Designing a nanobody against a Paraburkholderia DUF2950 protein

The target is a DUF2950 domain-containing protein from Paraburkholderia, possibly represented here by just one domain: MMGQDASPDDAYHGYHYRILSAQGPHAPGGARSYVQQDMLTEGFALIAWPADYGKTGLTTFIVNQDGQLYQKNLGRQTARVAESIRSFDPDSSWQNVVP

The site combines aromatic and aliphatic residues on the target's strands with neighboring loops and the N-terminus.

Starting nanobody: QVQLVESGGGLVQAGGSLRLSCAVSGRTSDVLILGWFRQAPGKEREFVAGIEVATDSIYVADSAKGRFTISRDNAKNSVYLQMDSLKPEDTALYYCAALLLFRLPRTGIPVLAFYWGQGTQVTVSS

The predicted pose of the binder on its target:
């Protein structure tokens, strides 16, 4: 059984996630949209954040299609901050997570 | 941890078709996204197509739109790439990939990680 049948809006292992359809200037290749007209042109990225900050996790993650993974503790306003993030943009405040 | 095993690659003439398969085993309940990437010699790996497991939402790169179709079979823990109208520029090593979100058993620490297979070669002759 691959994956869960739960909606993306439901918490998954105590985390929410959302697909990001753009990258910012701190991403490799600079700022660009992944979506051209009605299609992903160059891929995707994803953000995952704790459903209950402090209880289900402290760190928020962003990852792009190349597997470049970053993490940041967004603080007690994590849900509001994560919901405002619309691009994969790992500036110096994000910490690279090397596998 | 997951294992990804690709199959179905080969040599085909331009205009032909191939169907790639990827068998997924291990922590399959933790998979968020399954997808296909490709890498031609001397080039960077590029996204081809992906499917979000929870919703079956599909993402397809512009270079593959209208020609390639991604699908999955949950009962067989497999993801497929049907490639039609193949062109020589589709020649590449095709990788299956999975993005997982899980918790470490002892600490409960959340982990978000990509896993890749070894790849299957697709060669399209003119």
């Amino acid at each position: 059984m691959m994956g869960q049948d739960a909606s993306p809006d439901d918490a998954y292992h105590g985390y929410h996630y959302r697909i990001l359809s753009a990258q910012g200037p701190h991403a490799p290749g600079g700022a660009r949209s992944y979506v051209q007209q009605d299609m992903l042109t160059e891929g995707f990225a994803l953000i995952a954040w704790p459903a209950d900050y402090g209880k289900t996790g402290l760190t928020t993650f962003i990852v792009n299609q190349d597997g470049q993974l970053y993490q940041k503790n967004l603080g007690r306003q994590t849900a509001r901050v994560a919901e405002s993030i619309r691009s994969f943009d790992p500036d110096s405040s994000w910490q690279n997570v090397v596998p | 941890q997951v294992q990804l095993v690709e199959s179905g690659g080969g040599l085909v003439q331009a205009g032909g078709s191939l169907r790639l398969s990827c068998a997924v085993s291990g922590r399959t309940s933790d998979v968020l996204i399954l997808g296909w990437f490709r890498q031609a010699p001397g080039k960077e790996r590029e996204f081809v197509a992906g499917i979000e497991v929870a919703t079956d939402s599909i993402y397809v790169a512009d270079s593959a739109k209208g020609r390639f179709t991604i699908s999955r079979d949950n009962a067989k823990n497999s993801v497929y790439l049907q490639m039609d109208s193949l062109k020589p520029e589709d020649t590449a090593l095709y990788y299956c990939a999975a993005l997982l979100l899980f918790r470490l058993p002892r600490t409960g620490i959340p982990v978000l990680a990509f896993y890749w297979g070894q790849g299957t070669q697709v060669t399209v002759s003119s």

All structures and outcomes here come from computational prediction, with no laboratory measurement behind them. Numbering runs sequentially along each chain and follows no antibody scheme. Each step mutates the reference, the best design so far, and is compared with it. Mutated residues are always the nanobody's, and their contact partners the target's.

What does T28L/L99F/R103Q do? T28 hydrogen-bonds to the target's N-terminal backbone, L99 touches L46 and V63, and R103 hydrogen-bonds to the backbone of H13 and T56.

Result: The variant is predicted to bind far more weakly, with no reliable placement on the target. Glutamine may fall short of arginine's partners, though any of the mutations could be responsible.

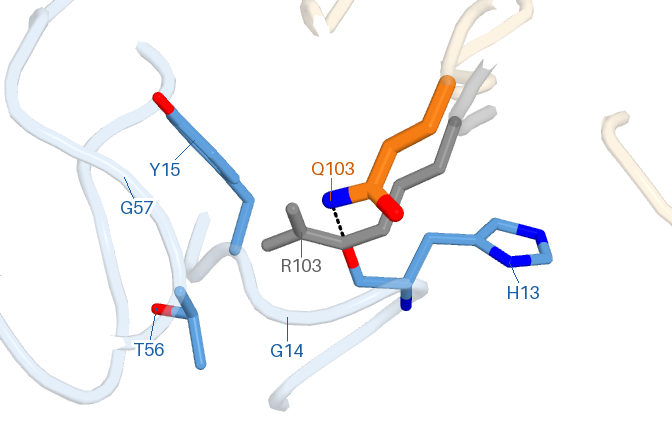
R103Q near target H13 and T56, with the old side chain gray, the new one orange and target residues blue. Here and below, any dashes link polar atoms that lie close in one sampled model; the text goes by what most predictions agree on, which may be fewer bonds.

How does S29E/Y59H/R103S fare? Besides R103, it replaces S29, whose backbone bonds to target Y12, and Y59, which rests against I19 and L40.

Result: Predicted binding is weaker and the geometry uncertain. Serine probably cannot span the distance that R103 bridges.

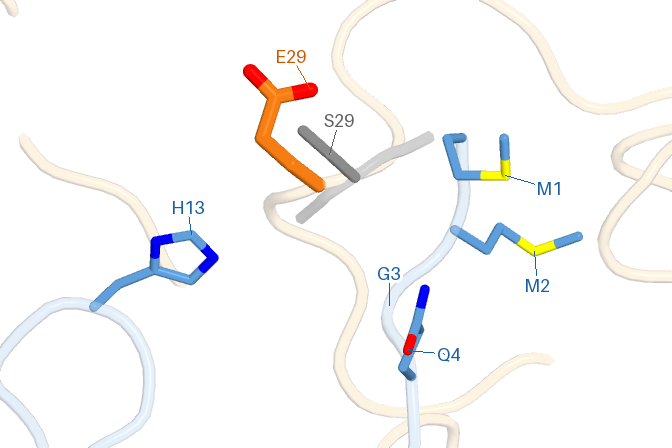
S29E near target M1, M2, G3 and H13.

What about A54N/Y59E/R103N? A54 only grazes target A6, P8 and Y17, while Y59 meets I19 and L40, and R103 holds H13 and T56.

Result: This design is expected to bind much more weakly. Its contacts are unresolved, but a charged glutamate plausibly suits the greasy I19 and L40 poorly.

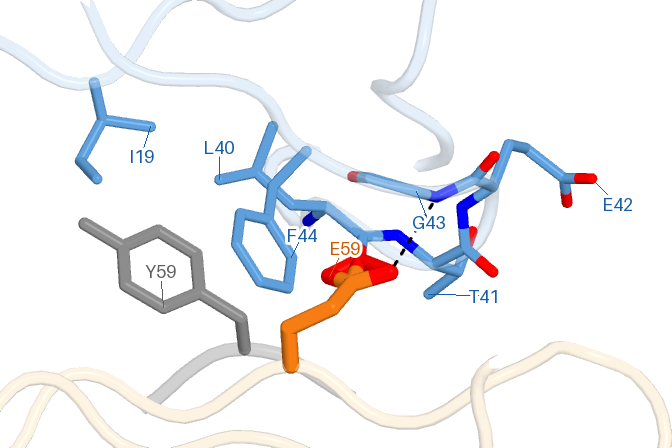
Y59E near target I19, L40 and F44.

What follows from D30R/L32Y/L112V? In CDR1, D30 bonds to target Y12 and H13, and L32 touches Y12 and Y17. In CDR3, L112 covers F61, V63 and L69.

Result: Much weaker binding is predicted, without a dependable structure. Charge reversal, added bulk and shortened reach are all possible causes.

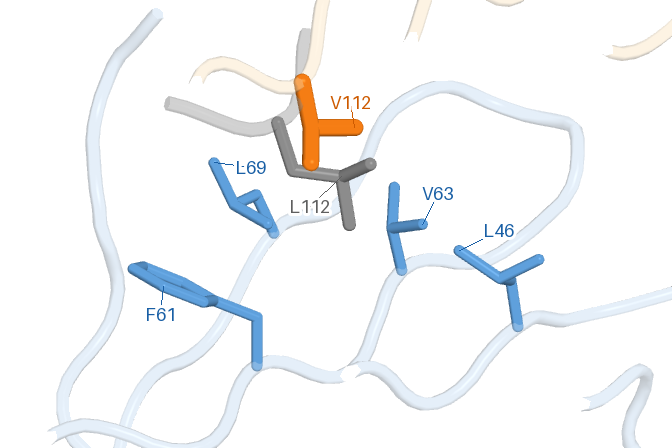
L112V near target F61, V63 and L69.

And A54S/R103P/L112G? This step alters the marginal A54, the arginine bonded to target H13 and T56, and the leucine over F61, V63 and L69.

Result: Computed binding falls sharply, and no clear arrangement emerges. Proline cannot donate arginine's hydrogen bonds, and glycine likely leaves the hydrophobic patch bare.

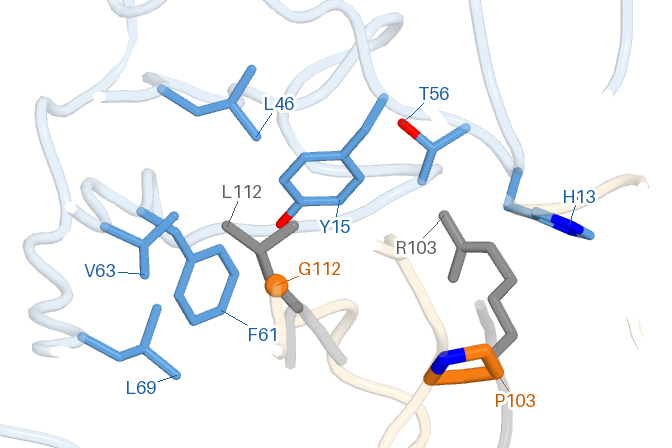
R103P/L112G near target H13, T56, F61 and L69.

What happens with S29D/Y59E, at the backbone link to target Y12 and the contact with I19 and L40?

Result: The nanobody is predicted to bind more weakly, in an uncertain position. Acid beside a nonpolar surface may again be costly, though S29D could contribute.

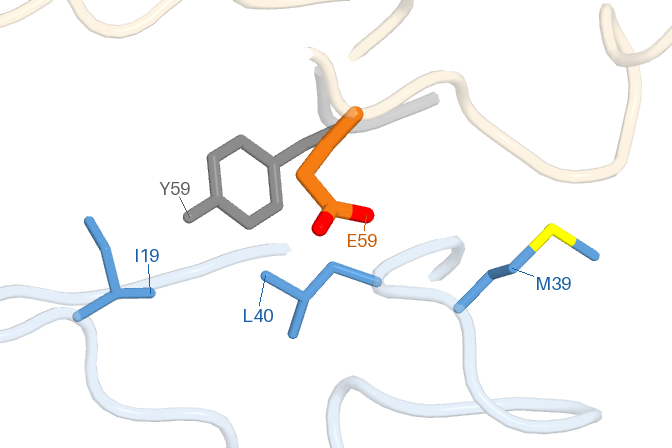
Y59E near target I19, M39 and L40.

How does T55G/L101Y compare? T55 touches target P8, and L101 lies against Y12 and Y15.

Result: Modelled binding is far weaker, with no trustworthy contacts to inspect. Tyrosine may crowd the target's rings while glycine gives up the P8 contact.

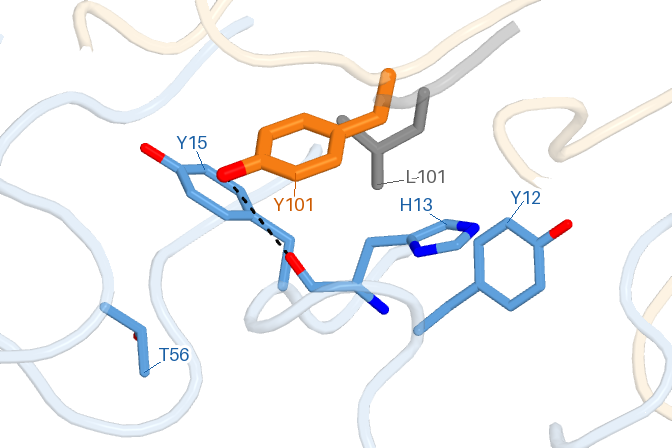
L101Y near target Y12, H13 and Y15.

What do the aromatics of L32Y/Y59W/L101Y do? The original leucines sit among target Y12, Y15 and Y17, and Y59 beside I19 and L40.

Result: The variant is predicted to bind much more weakly and cannot be placed with confidence. Perhaps these positions lack room for larger side chains.

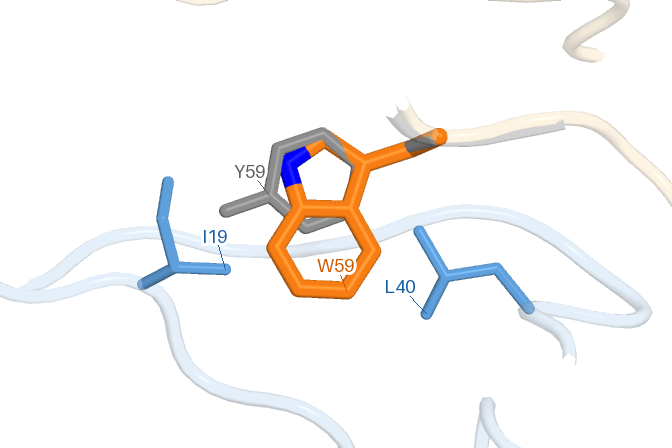
Y59W, laid onto the earlier design's pose, near target I19 and L40.

Where does A54S/I109P/L112G lead? A54 hardly reaches the target, I109 has no lasting contact, and L112 lies on F61, V63 and L69.

Result: Predicted binding drops steeply, leaving the complex ill defined. Losing the leucine is a likely cause, although proline might also distort CDR3.

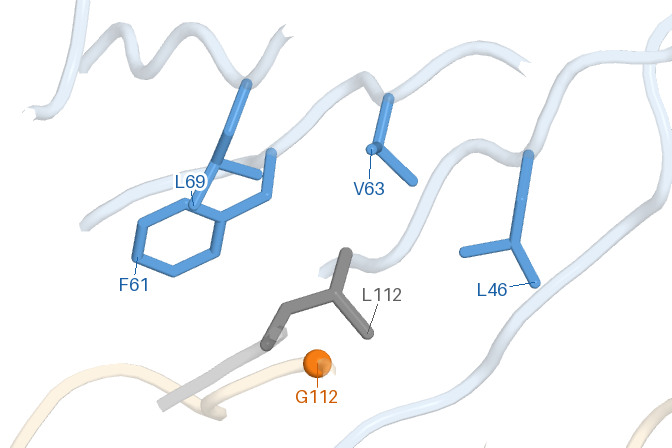
L112G near target F61, V63 and L69.

What comes of D30N/L112I/F114L? D30 bonds to target Y12 and H13, L112 covers the F61 patch, and F114 touches F44, V63, Q65 and G67.

Result: Predicted binding is about the same, so the reference stays. N30 only brushes Y12 and H13, L114 retains just G67, and I112 keeps leucine's partners. The lost contacts may therefore be dispensable, or offset by isoleucine.

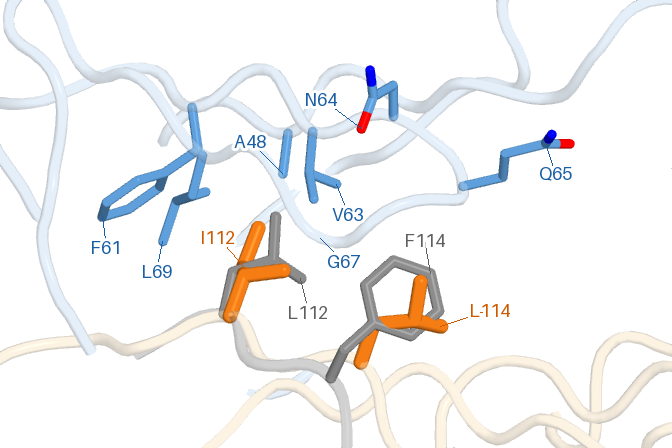
L112I/F114L near target F61, V63, G67 and L69.

How about L32I/R103A, which changes the leucine on target Y12 and Y17 and the arginine bonded to H13 and T56?

Result: This pair is expected to bind more weakly, with its orientation in doubt. Alanine's inability to make side-chain hydrogen bonds is a plausible reason, but altered branching at 32 may matter too.

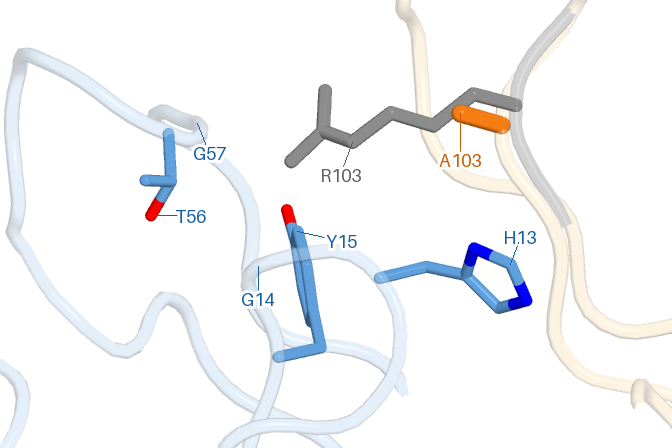
R103A near target H13, G14 and T56.

What is the effect of A54G/L112G/F114Y? A54 skims the target, while L112 and F114 cover the surface around F61, V63 and Q65.

Result: Binding is computed to be far weaker, and the contacts are unclear. Every step with L112G shares this outcome, suggesting that the patch needs a substantial side chain.

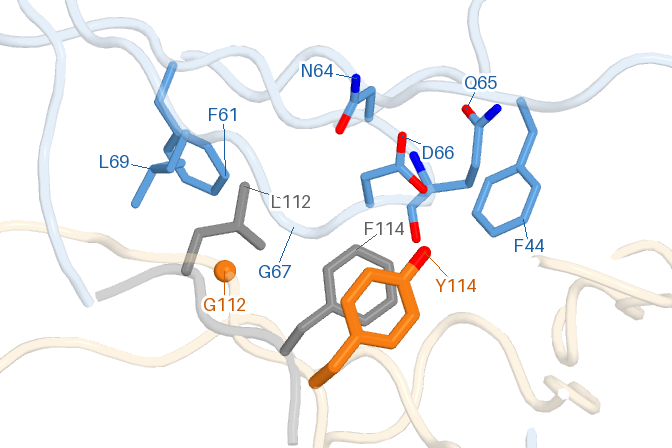
F114Y/L112G near target F44, F61, Q65 and L69.

What does Y59F/P110T/L112K change? Y59 contacts target I19 and L40, P110 meets Y15 and F61, and L112 also leans on F61.

Result: The prediction is much weaker binding, with no settled geometry. Lysine's charge on a hydrophobic patch is one suspect.

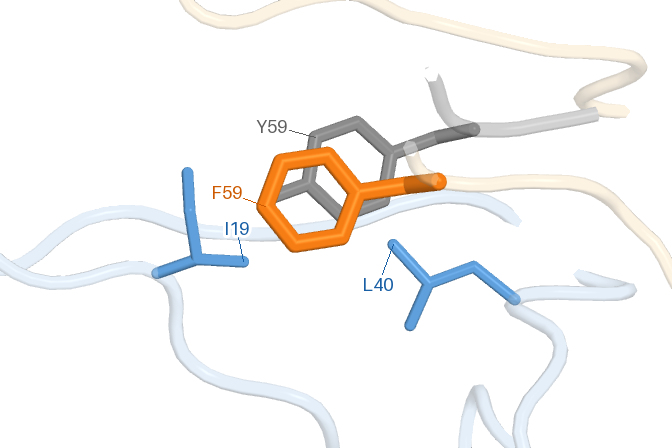
Y59F near target I19 and L40.

How does Y59R/L99Q/R103P turn out? It replaces the residues touching target I19 and L40, L46 and V63, and H13 and T56, respectively.

Result: It is predicted to bind far more weakly. No firm structure shows why, but polar groups at nonpolar contacts could compound the loss of R103.

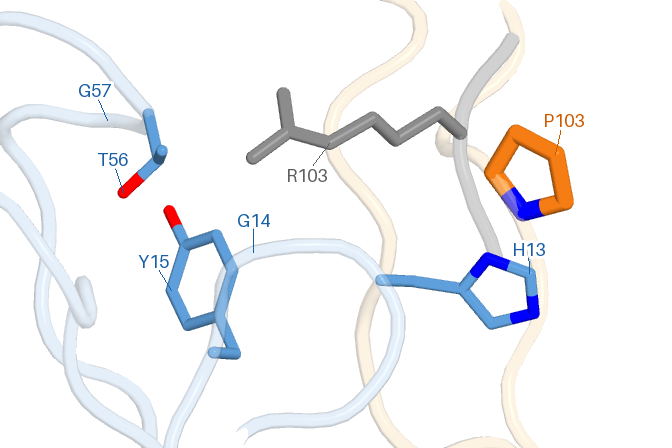
R103P near target H13, Y15 and T56.

And S29T/Y59T/L99Q? S29 bonds through its backbone to target Y12, Y59 meets I19 and L40, and L99 meets L46 and V63.

Result: Expected binding is much weaker and the placement unreliable, so the starting design remains the reference. Glutamine may be too polar for the strand surface under position 99.

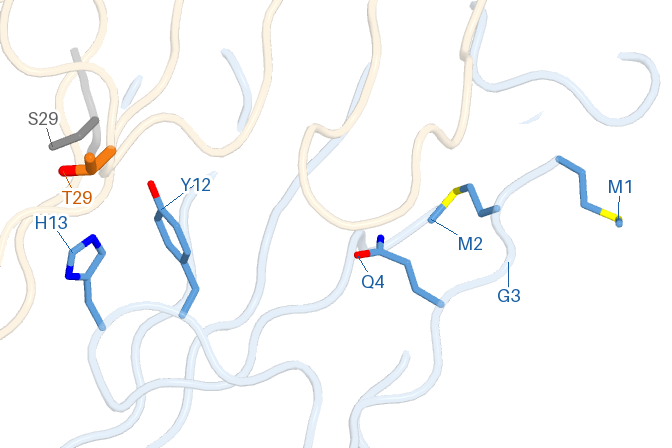
S29T near target M2, Y12 and H13.

What happens with Y59I/P110A? Y59 rests on target I19 and L40, and P110 on Y15 and F61.

Result: This design is predicted to bind far more tightly and becomes the reference. I59 touches L40 and F44, A110 keeps Y15, and the nanobody's A54 now settles against target A6. Branched, nonpolar isoleucine may fit its patch better, or removing proline may relax CDR3; the step cannot separate these effects.

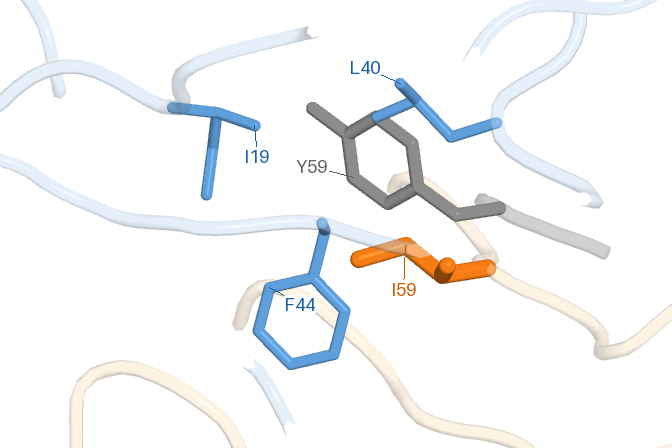
Y59I near target I19, L40 and F44.

What does V31I/A54R/L104E do to this reference? The V31 backbone bonds to target Y12, A54 touches A6, and L104 has no consistent partner.

Result: Tighter binding is predicted, and all three mutations carry forward. I31 keeps the backbone bond, E104 stays unengaged, and R54 bonds to the backbone of target D10 while lying against Y12 and Y17. The nanobody's L32 gains target L46, while its V53 and N77 lose packing against G3 and M2. Arginine's reach and liking for aromatic rings may explain the gain, though it is not tested alone.

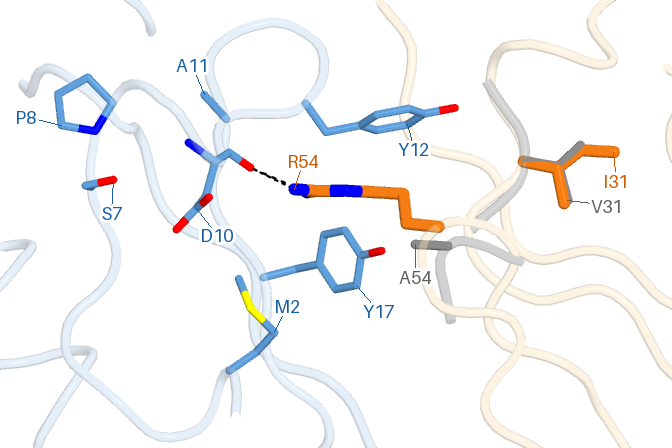
A54R/V31I near target D10, Y12 and Y17.

How does D56G/L100R/L112I fare? Neither D56 nor L100 steadily contacts the target, whereas L112 covers F61, V63 and L69.

Result: The variant is predicted to bind more tightly and takes over as the reference. G56 and R100 find no steady partners, I112 touches F61 and L69, and both it and the nanobody's F114 lose target V63. These contacts do not explain the improvement.

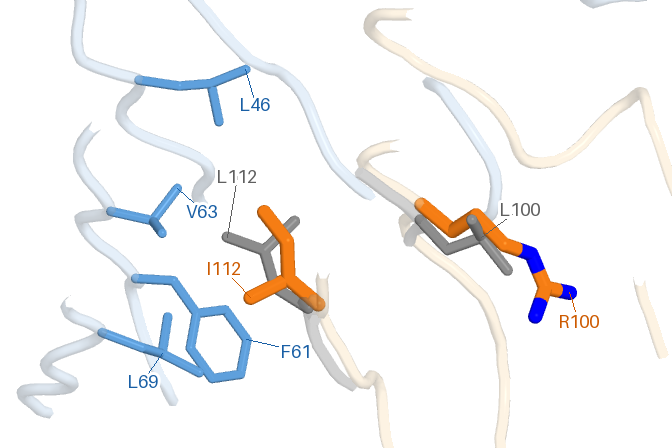
L112I/L100R with target F61, V63 and L69.

What about I31F/L32V/I59M? The I31 backbone bonds to target Y12, L32 touches Y12, Y17 and L46, and I59 meets L40 and F44.

Result: Predicted binding is weaker, so the reference stands. The mutated positions keep their partners, but the nanobody's D30 loses its hydrogen bond to target H13. Since D30N/L112I/F114L loses that bond without a net penalty, subtler differences in fit may be involved.

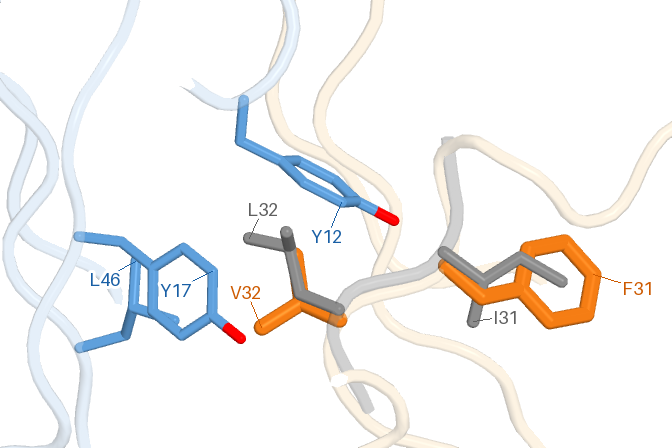
L32V/I31F near target Y12, Y17 and L46.

The best design overall carries V31I/A54R/D56G/Y59I/L100R/L104E/P110A/L112I and is predicted to bind far more tightly than the start, with a confidently modelled interface: QVQLVESGGGLVQAGGSLRLSCAVSGRTSDILILGWFRQAPGKEREFVAGIEVRTGSIIVADSAKGRFTISRDNAKNSVYLQMDSLKPEDTALYYCAALRLFREPRTGIAVIAFYWGQGTQVTVSS

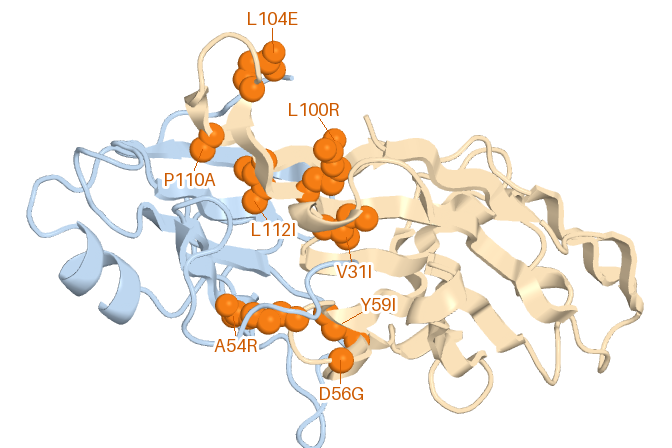
The final complex, with the target pale blue, the nanobody pale orange and side chains that differ from the start as orange spheres.

What does this target want from a binder? The predictions favor medium-sized aliphatic side chains on its hydrophobic surfaces: nanobody I59 against target L40 and F44, I112 against F61 and L69, and leucines at 32, 99 and 101 against Y17, V63 and Y15, respectively. Alanine suffices at 110. They also favor long hydrogen-bond donors: nanobody R103 reaches the backbone of target H13 and T56, while R54 lies on Y17 and, in the final model, bonds to it instead of D10. The CDR1 backbone holds target Y12.

Designs that replace R103, put glycine or lysine at 112, place charge at 59 or glutamine at 99, or add tyrosine at 32 or 101 are all predicted to bind more weakly. Those changes look best avoided, although each preference is inferred from mutations made in combination.